Replacing residues in a minibinder against a VapC9 PIN-like protein

The target is the VapC9 PIN-like domain-containing protein of a Micrarchaeota archaeon.

Target sequence: MKILVDTNILLALVEARVDIVALAQDVFPEAGFCVMRQTIEEIKAKRPTALMLIEGYLAKNKFSTIPGQGKADDLILQWASREGAAVATLDFALKKRLKKAGVQVISVKNNKLIL

Starting minibinder: NSVKEALEMLKDIFSQLPDLKKMFQKKKISKEQKKQIKKELKEFFDLFFDKEAKKKYVKKLKKELKKHKKELIEELGISEDDFNFLMDAIDDVN

Modelled complex:
């Protein structure tokens, strides 16, 4: 199973210690983790000082970086649909688009996974 | 500038450590709070880094903080003893 992690989940790691990898591995022990390159660029633009911490986390947990050009949400939807991947997000609008497209959505509330 | 970046790095690392937040608010930190800060800092760094990456990041962070020690003490409003504790706590995460 592949889990594509978006910007707001990675920012929650730094801001609230929401460890998506640990939470997801309790439910999906064999999950692999991915991030769009555009998500990394978004973090670089919005929270440049947090980027070093986030890059360390991505490397530690062996995230694959998915290439692409364009809007991050569109790339996430296209790639996850094609690959049969789940998407971890806190964004209600993205969640709604993903569910409509038949993509599994993973969210977090009170430091617990919401499926 | 480099000092502003160092301050933001510290705030990103320590904003979620309540006892260390008291140090930035110029509150006295007890011996027990210092012990808890070291434990929480180690756990925080272990969240983001494997063993070798942690050593490399700690080395870079310590070098950058030491380079700007005078400015950081002034901007954070902490004592030199508090800064030395911070440097020791960062080193202890290894």
């Amino acid at each position: 199973m592949k889990i594509l992690v978006d910007t707001n989940i990675l920012l929650a790691l730094v801001e609230a210690r929401v460890d998506i990898v640990a939470l997801a591995q309790d439910v999906f022990p064999e999950a692999g983790f991915c991030v769009m390159r555009q998500t990394i660029e978004e973090i670089k633009a919005k929270r440049p000082t947090a980027l070093m911490l986030i890059e360390g986390y991505l490397a530690k947990n062996k995230f694959s970086t998915i290439p692409g050009q364009g809007k991050a949400d569109d790339l996430i939807l296209q790639w996850a649909s094609r690959e049969g991947a789940a998407v971890a997000t806190l964004d209600f609008a993205l969640k709604k688009r993903l569910k409509k497209a038949g993509v599994q959505v993973i969210s977090v509330k009170n430091n617990k996974l919401i499926l | 500038n480099s000092v502003k970046e160092a301050l933001e790095m510290l705030k990103d690392i320590f904003s979620q450590l309540p006892d260390l937040k008291k140090m930035f608010q110029k509150k006295k930190i007890s011996k027990e709070q210092k012990k808890q800060i070291k434990k929480e800092l180690k756990e925080f760094f272990d969240l983001f880094f494997d063993k070798e990456a942690k050593k490399k990041y700690v080395k870079k962070l310590k070098k950058e903080l030491k380079k700007h020690k005078k400015e950081l003490i002034e901007e954070l409003g902490i004592s030199e003893d508090d800064f030395n504790f911070l440097m020791d706590a960062i080193d202890d995460v290894n």

Every structure and outcome here comes from structure prediction, with nothing measured in a lab.

The first trial makes F44L/F48E in the starting binder, our initial reference. Both phenylalanines rest on target L53, and F48 also touches target L13 and V14. With these replacements, the binder is predicted to bind far less strongly. It finds no reliable placement, plausibly because glutamate brings a charge onto a hydrophobic patch, though F44L may contribute. The reference stays.

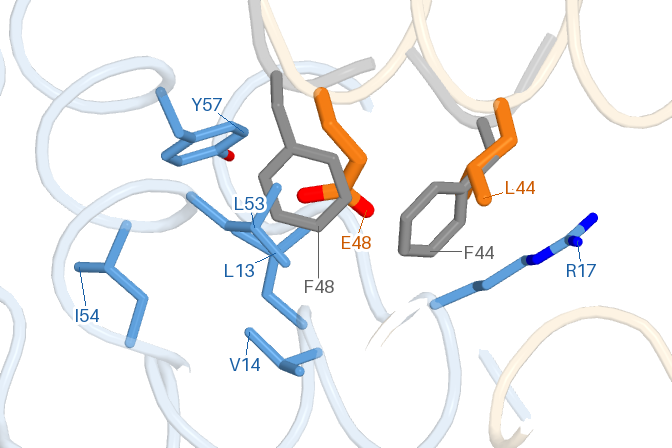
F44L/F48E overlaid on the earlier pose near target L13, V14 and L53, with old side chains gray, new ones orange and target residues blue. Each close-up shows one of several predicted models, with close polar atoms joined by dashes; the text follows the consensus of the predictions, so the two can differ.

Next comes F48L/E64D. Besides its hydrophobic contacts, binder F48 makes a backbone-to-backbone hydrogen bond with target Y57, while binder E64 has no lasting contact. The predicted effect is stronger binding, and the variant becomes the reference. L48 keeps that bond and touches target L13 and L53, giving up V14, and binder F44 leaves L53. D64 stays off the target, so a better fit of the smaller leucine is the likelier cause, though it is not isolated.

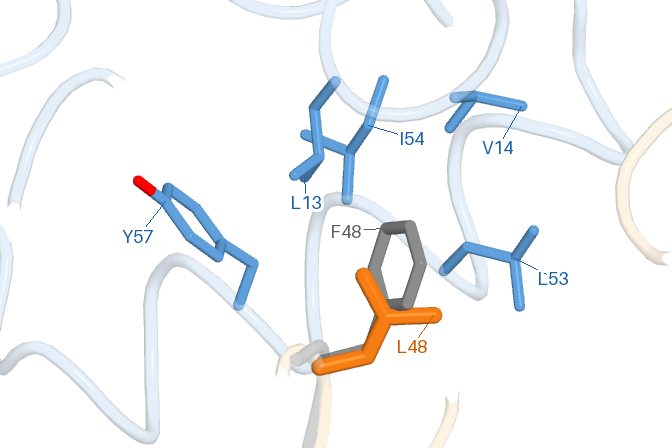
F48L beside target L13, V14, L53 and Y57.

D50F/Y57H replaces a binder aspartate that grazes target K60 and a binder tyrosine lying against target M52 and L53. This variant is predicted to engage the target far less tightly than the reference. F50 meets target K60, but H57 retains only M52, and binder K60 loses its own contact with M52. The smaller, more polar histidine may cover this hydrophobic surface poorly, or removing the loop aspartate may be costly.

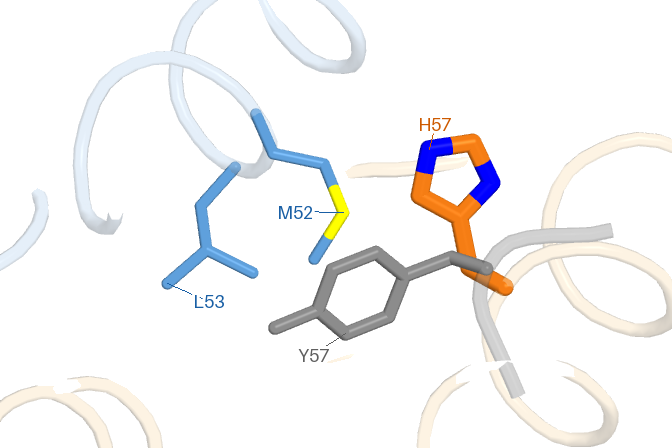
Y57H beside target M52 and L53.

E8D/L48F shortens the binder glutamate that touches target T49 and restores phenylalanine where leucine meets target L13 and L53. Against the reference, predicted binding is worse. D8 still reaches T49, F48 regains target V14, and binder F44 returns to L53, while binder M9 loses target M52. Together with the second trial, this suggests that leucine suits position 48 better despite touching less, although E8D may share the cost.

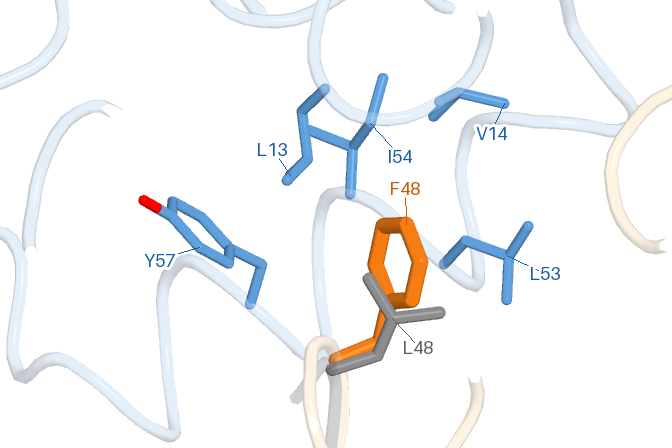
L48F beside target L13, V14, L53 and Y57.

In F44D/F49W, binder F44 starts out against target R17, and F49 against target L53 and G56. The pair greatly reduces modelled affinity. D44 forms a salt bridge with R17 and W49 adds target M52, but binder D12 loses its hold on target A50, and binder L47 leaves target L13. The bulky tryptophan or the missing ring at 44 may shift the binder, costing more than the new contacts repay.

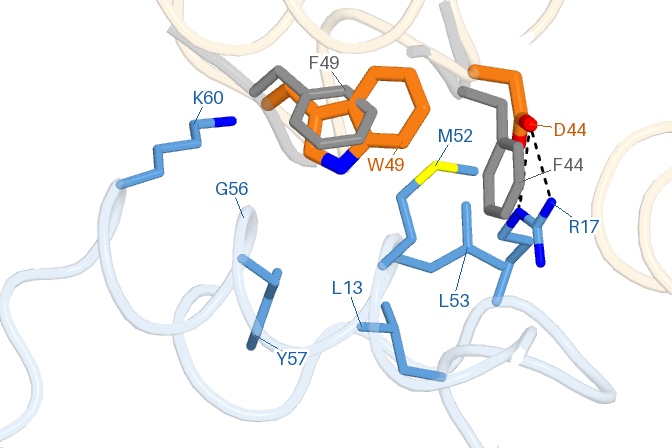
F44D/F49W among target R17, M52, L53 and G56.

D12S/L48W changes both the leucine on target L13 and L53 and a well-connected aspartate. Binder D12 forms a salt bridge with target R47, hydrogen-bonds to T49 and the A50 backbone, and touches V14 and A50. So edited, the binder is expected to bind far more weakly, and it has no dependable pose. Serine is probably too short for the aspartate's network, and tryptophan may be too large for the leucine's place.

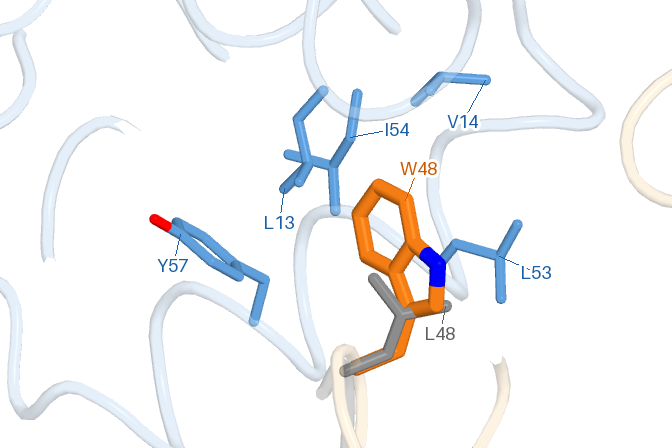
L48W beside target L13, V14, L53 and Y57.

D12K/E40K reverses the charge of that aspartate and of a binder glutamate that only brushes target R17. The computed effect is much weaker binding. K12 loses the salt bridge and hydrogen bonds and sits close to the positive target R47, while K40 stays marginal to R17. Repulsion in place of the polar network is the most natural explanation.

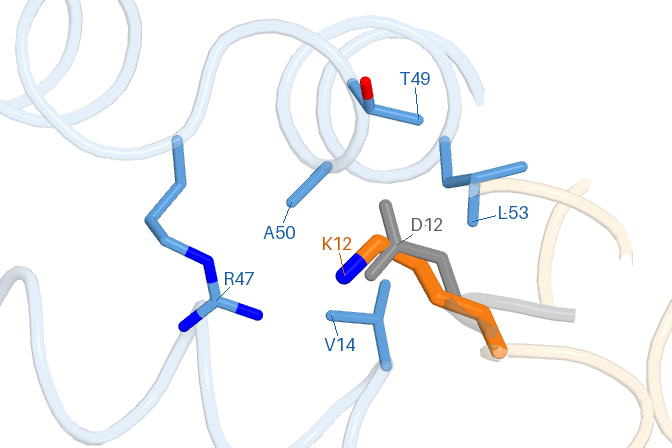
D12K near target R47, T49 and A50.

D12N/Y57F removes the charge facing target R47 and the hydroxyl of the binder tyrosine on target M52 and L53. The variant is predicted to bind about as tightly as the reference, which stays. N12 hydrogen-bonds to target R47 and T49 and still touches V14 and A50, and F57 keeps L53 but not M52. Shape and hydrogen bonding thus seem to matter more than negative charge at 12, and the hydroxyl at 57 looks dispensable.

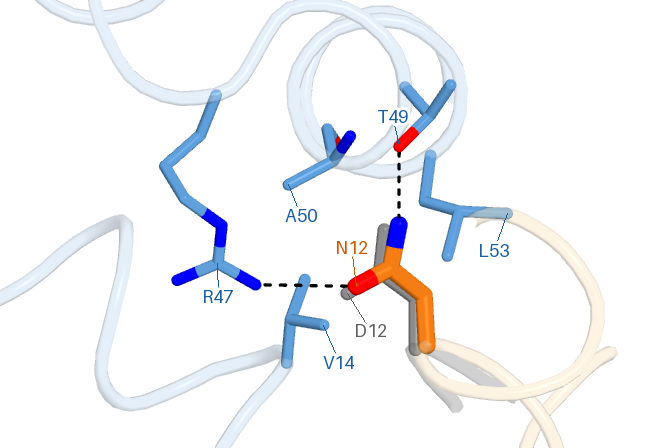
D12N near target V14, R47, T49 and A50.

L47N/F49Y adds polarity where binder L47 touches target L13 and D19, and binder F49 touches target L53 and G56. Compared with the reference, computed binding is far worse, with no trustworthy placement. Asparagine may be a poor partner for L13, or the added hydroxyl may lack room near G56, where the absence of a side chain lets a ring approach closely.

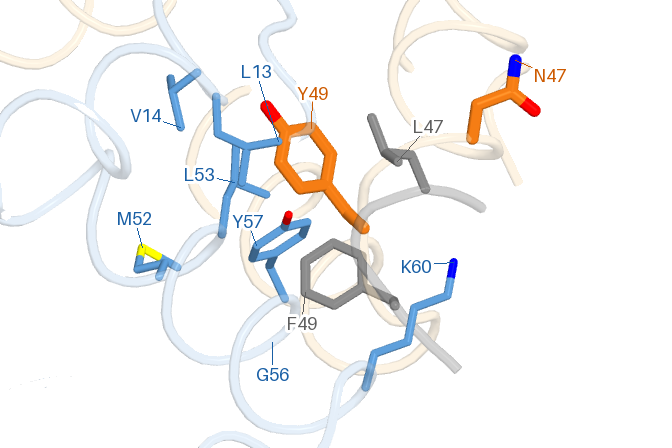
L47N/F49Y near target L13, L53, G56 and K60.

F44Y/L48I alters the binder ring on target R17 and the leucine on target L13 and L53. The pair is roughly neutral for predicted affinity and is not carried forward. Y44 stays on R17, while I48 keeps L53 and the backbone bond but trades L13 for contact with target Y57. Binder L47 also swaps L13 for Y57. Keeping a ring at 44 and a leucine-sized hydrophobe at 48 apparently suffices.

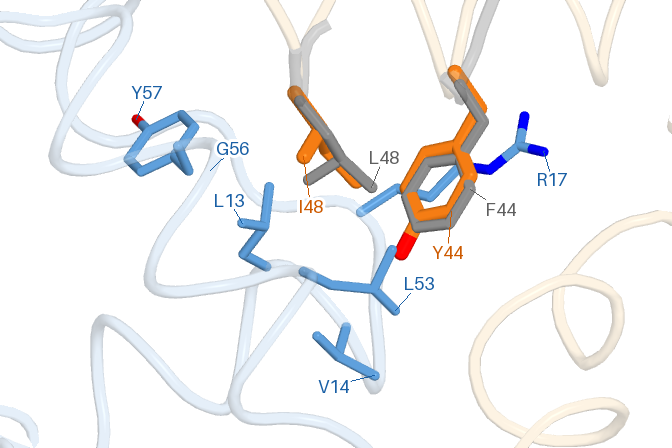
F44Y/L48I among target L13, R17, L53 and Y57.

E8L/F44V puts aliphatic side chains where binder E8 touches target T49 and binder F44 touches target R17. With them, the binder is predicted to bind much less strongly. Both contacts persist, and binder L47 even gains a backbone hydrogen bond to target K60, so the contacts do not explain the drop. One possibility is that valine cannot match the broad face a ring offers to arginine.

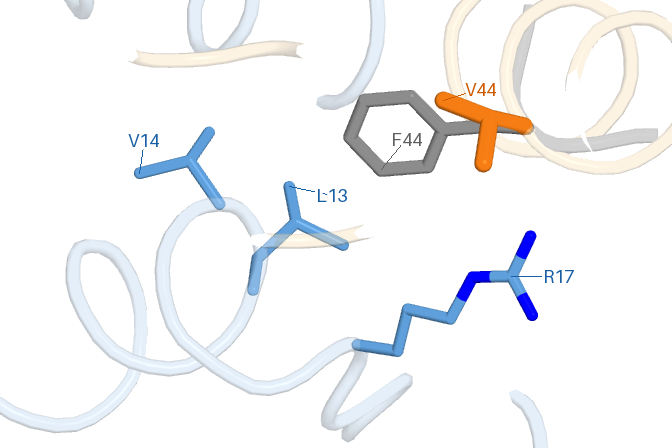
F44V beside target L13, V14 and R17.

Q16S/I29V changes two binder loop residues. In the reference, Q16 touches target E15 and hydrogen-bonds to its backbone, while I29 has no regular contact. The expected effect is stronger binding, and this variant becomes the reference. S16 gives up that bond and lies against target A16 and R17, binder L47 gains a backbone hydrogen bond to target K60, and V29 remains off the interface. A small residue may let the loop settle better, though I29V could act indirectly.

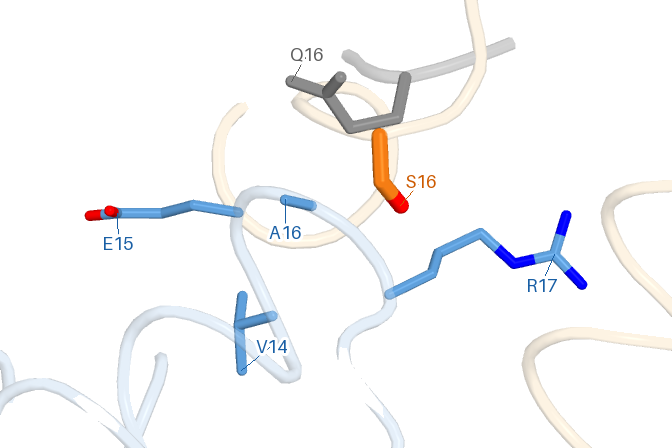
Q16S beside target E15, A16 and R17.

D12Y/L47I replaces the binder aspartate bonded to target R47, T49 and A50, and the leucine touching target L13 and D19. The variant is expected to engage the target far less tightly than the reference. Y12 hydrogen-bonds to R47 but loses the salt bridge and the bonds to T49 and A50. I47 exchanges L13 for target Y57. Since asparagine was tolerated at 12, tyrosine's bulk is a likelier problem than its lack of charge, and isoleucine's branching may also hurt.

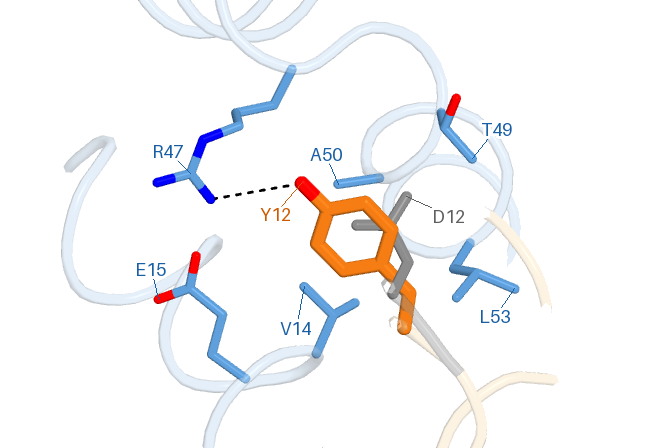
D12Y near target V14, R47, T49 and A50.

E43A/K60M changes a binder glutamate at the fringe of target R17 and the binder lysine resting on target M52. Predicted binding is about equivalent, so the reference stays. A43 makes no persistent contact, and M60 still meets M52. That contact probably relies on the side chain's nonpolar length, and neither charge seems essential.

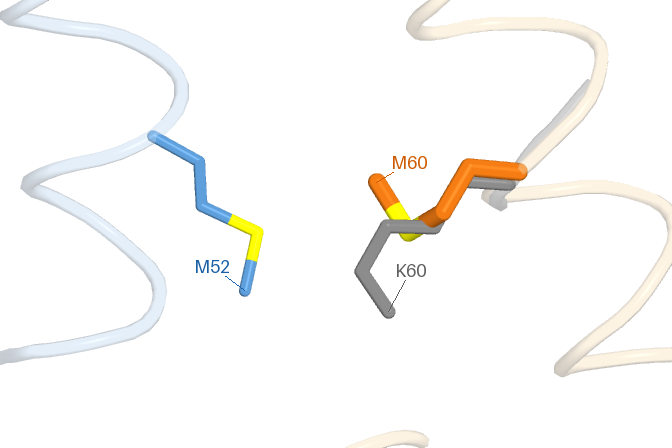
K60M beside target M52.

M9I/F44I puts isoleucine where binder M9 touches target T49 and binder F44 touches target R17. The pair sharply lowers modelled affinity. Both contacts remain and I9 adds target M52, but binder D12 no longer nestles against T49, and binder K60 leaves M52. These small shifts hardly explain so large a drop, although it again accompanies loss of the ring at 44.

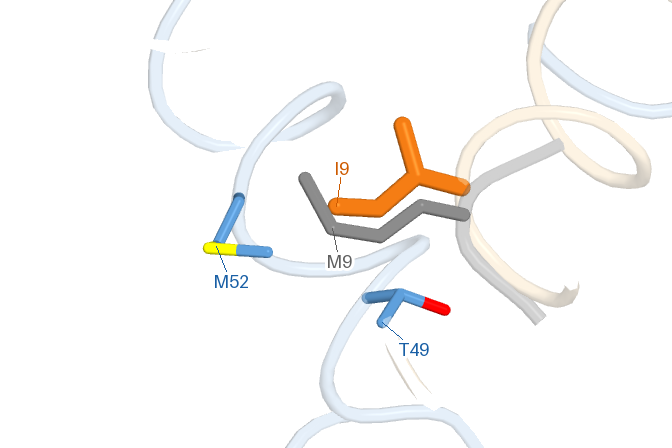
M9I beside target T49 and M52.

S15K/L47R introduces positive charges. Binder S15 touches target E15, while binder L47 touches target L13 and D19 and hydrogen-bonds through its backbone to target K60. So edited, the binder is predicted to bind less strongly. Its new arginine forms a salt bridge with D19 but loses L13 and the backbone bond, and binder F44 leaves target R17. K15 still touches E15 but approaches the target's positive R47. The salt bridge apparently cannot offset the lost contacts and this repulsion.

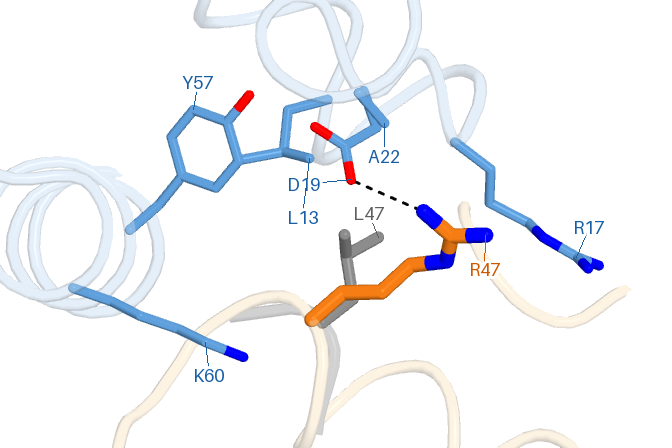
L47R near target L13, R17, D19 and K60.

The best design overall carries F48L/E64D and Q16S/I29V. It has a confidently modelled interface and is predicted to bind far better than the starting binder.

Final minibinder: NSVKEALEMLKDIFSSLPDLKKMFQKKKVSKEQKKQIKKELKEFFDLLFDKEAKKKYVKKLKKDLKKHKKELIEELGISEDDFNFLMDAIDDVN

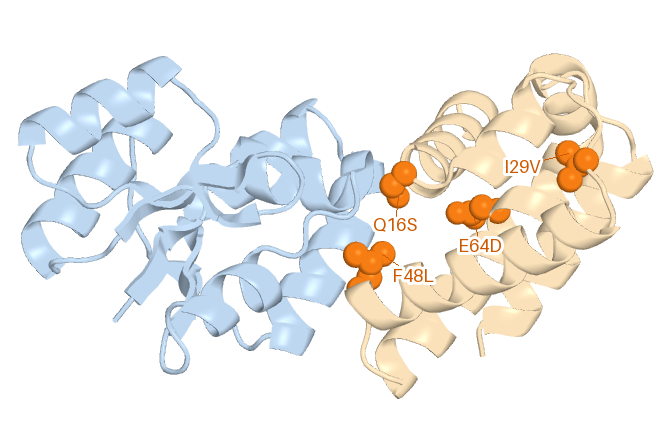
The final complex, with the target pale blue, the binder pale orange and side chains that differ from the start as orange spheres.

Because replacements came in pairs, preferences at single positions remain inferences. The predictions favor binder L47, L48 and F49 over the target's hydrophobic surface around L13, L53 and G56, with backbone hydrogen bonds to target Y57 and K60. Binder position 48 suits leucine or isoleucine, while 47 and 49 fare best unchanged. Binder position 12 favors aspartate or asparagine, compact hydrogen-bonding partners for target R47 and T49. The predictions also favor phenylalanine or tyrosine at binder 44, against target R17, and at binder 57, against target L53, along with a small serine at binder 16. Binder E8 and M9 are best kept beside target T49, whereas binder positions 43 and 60 appear tolerant.

The predictions argue against polar or oversized side chains on the hydrophobic patch, positive charge near target R47, removing the ring at binder 44, and trading hydrophobic contact for a new salt bridge.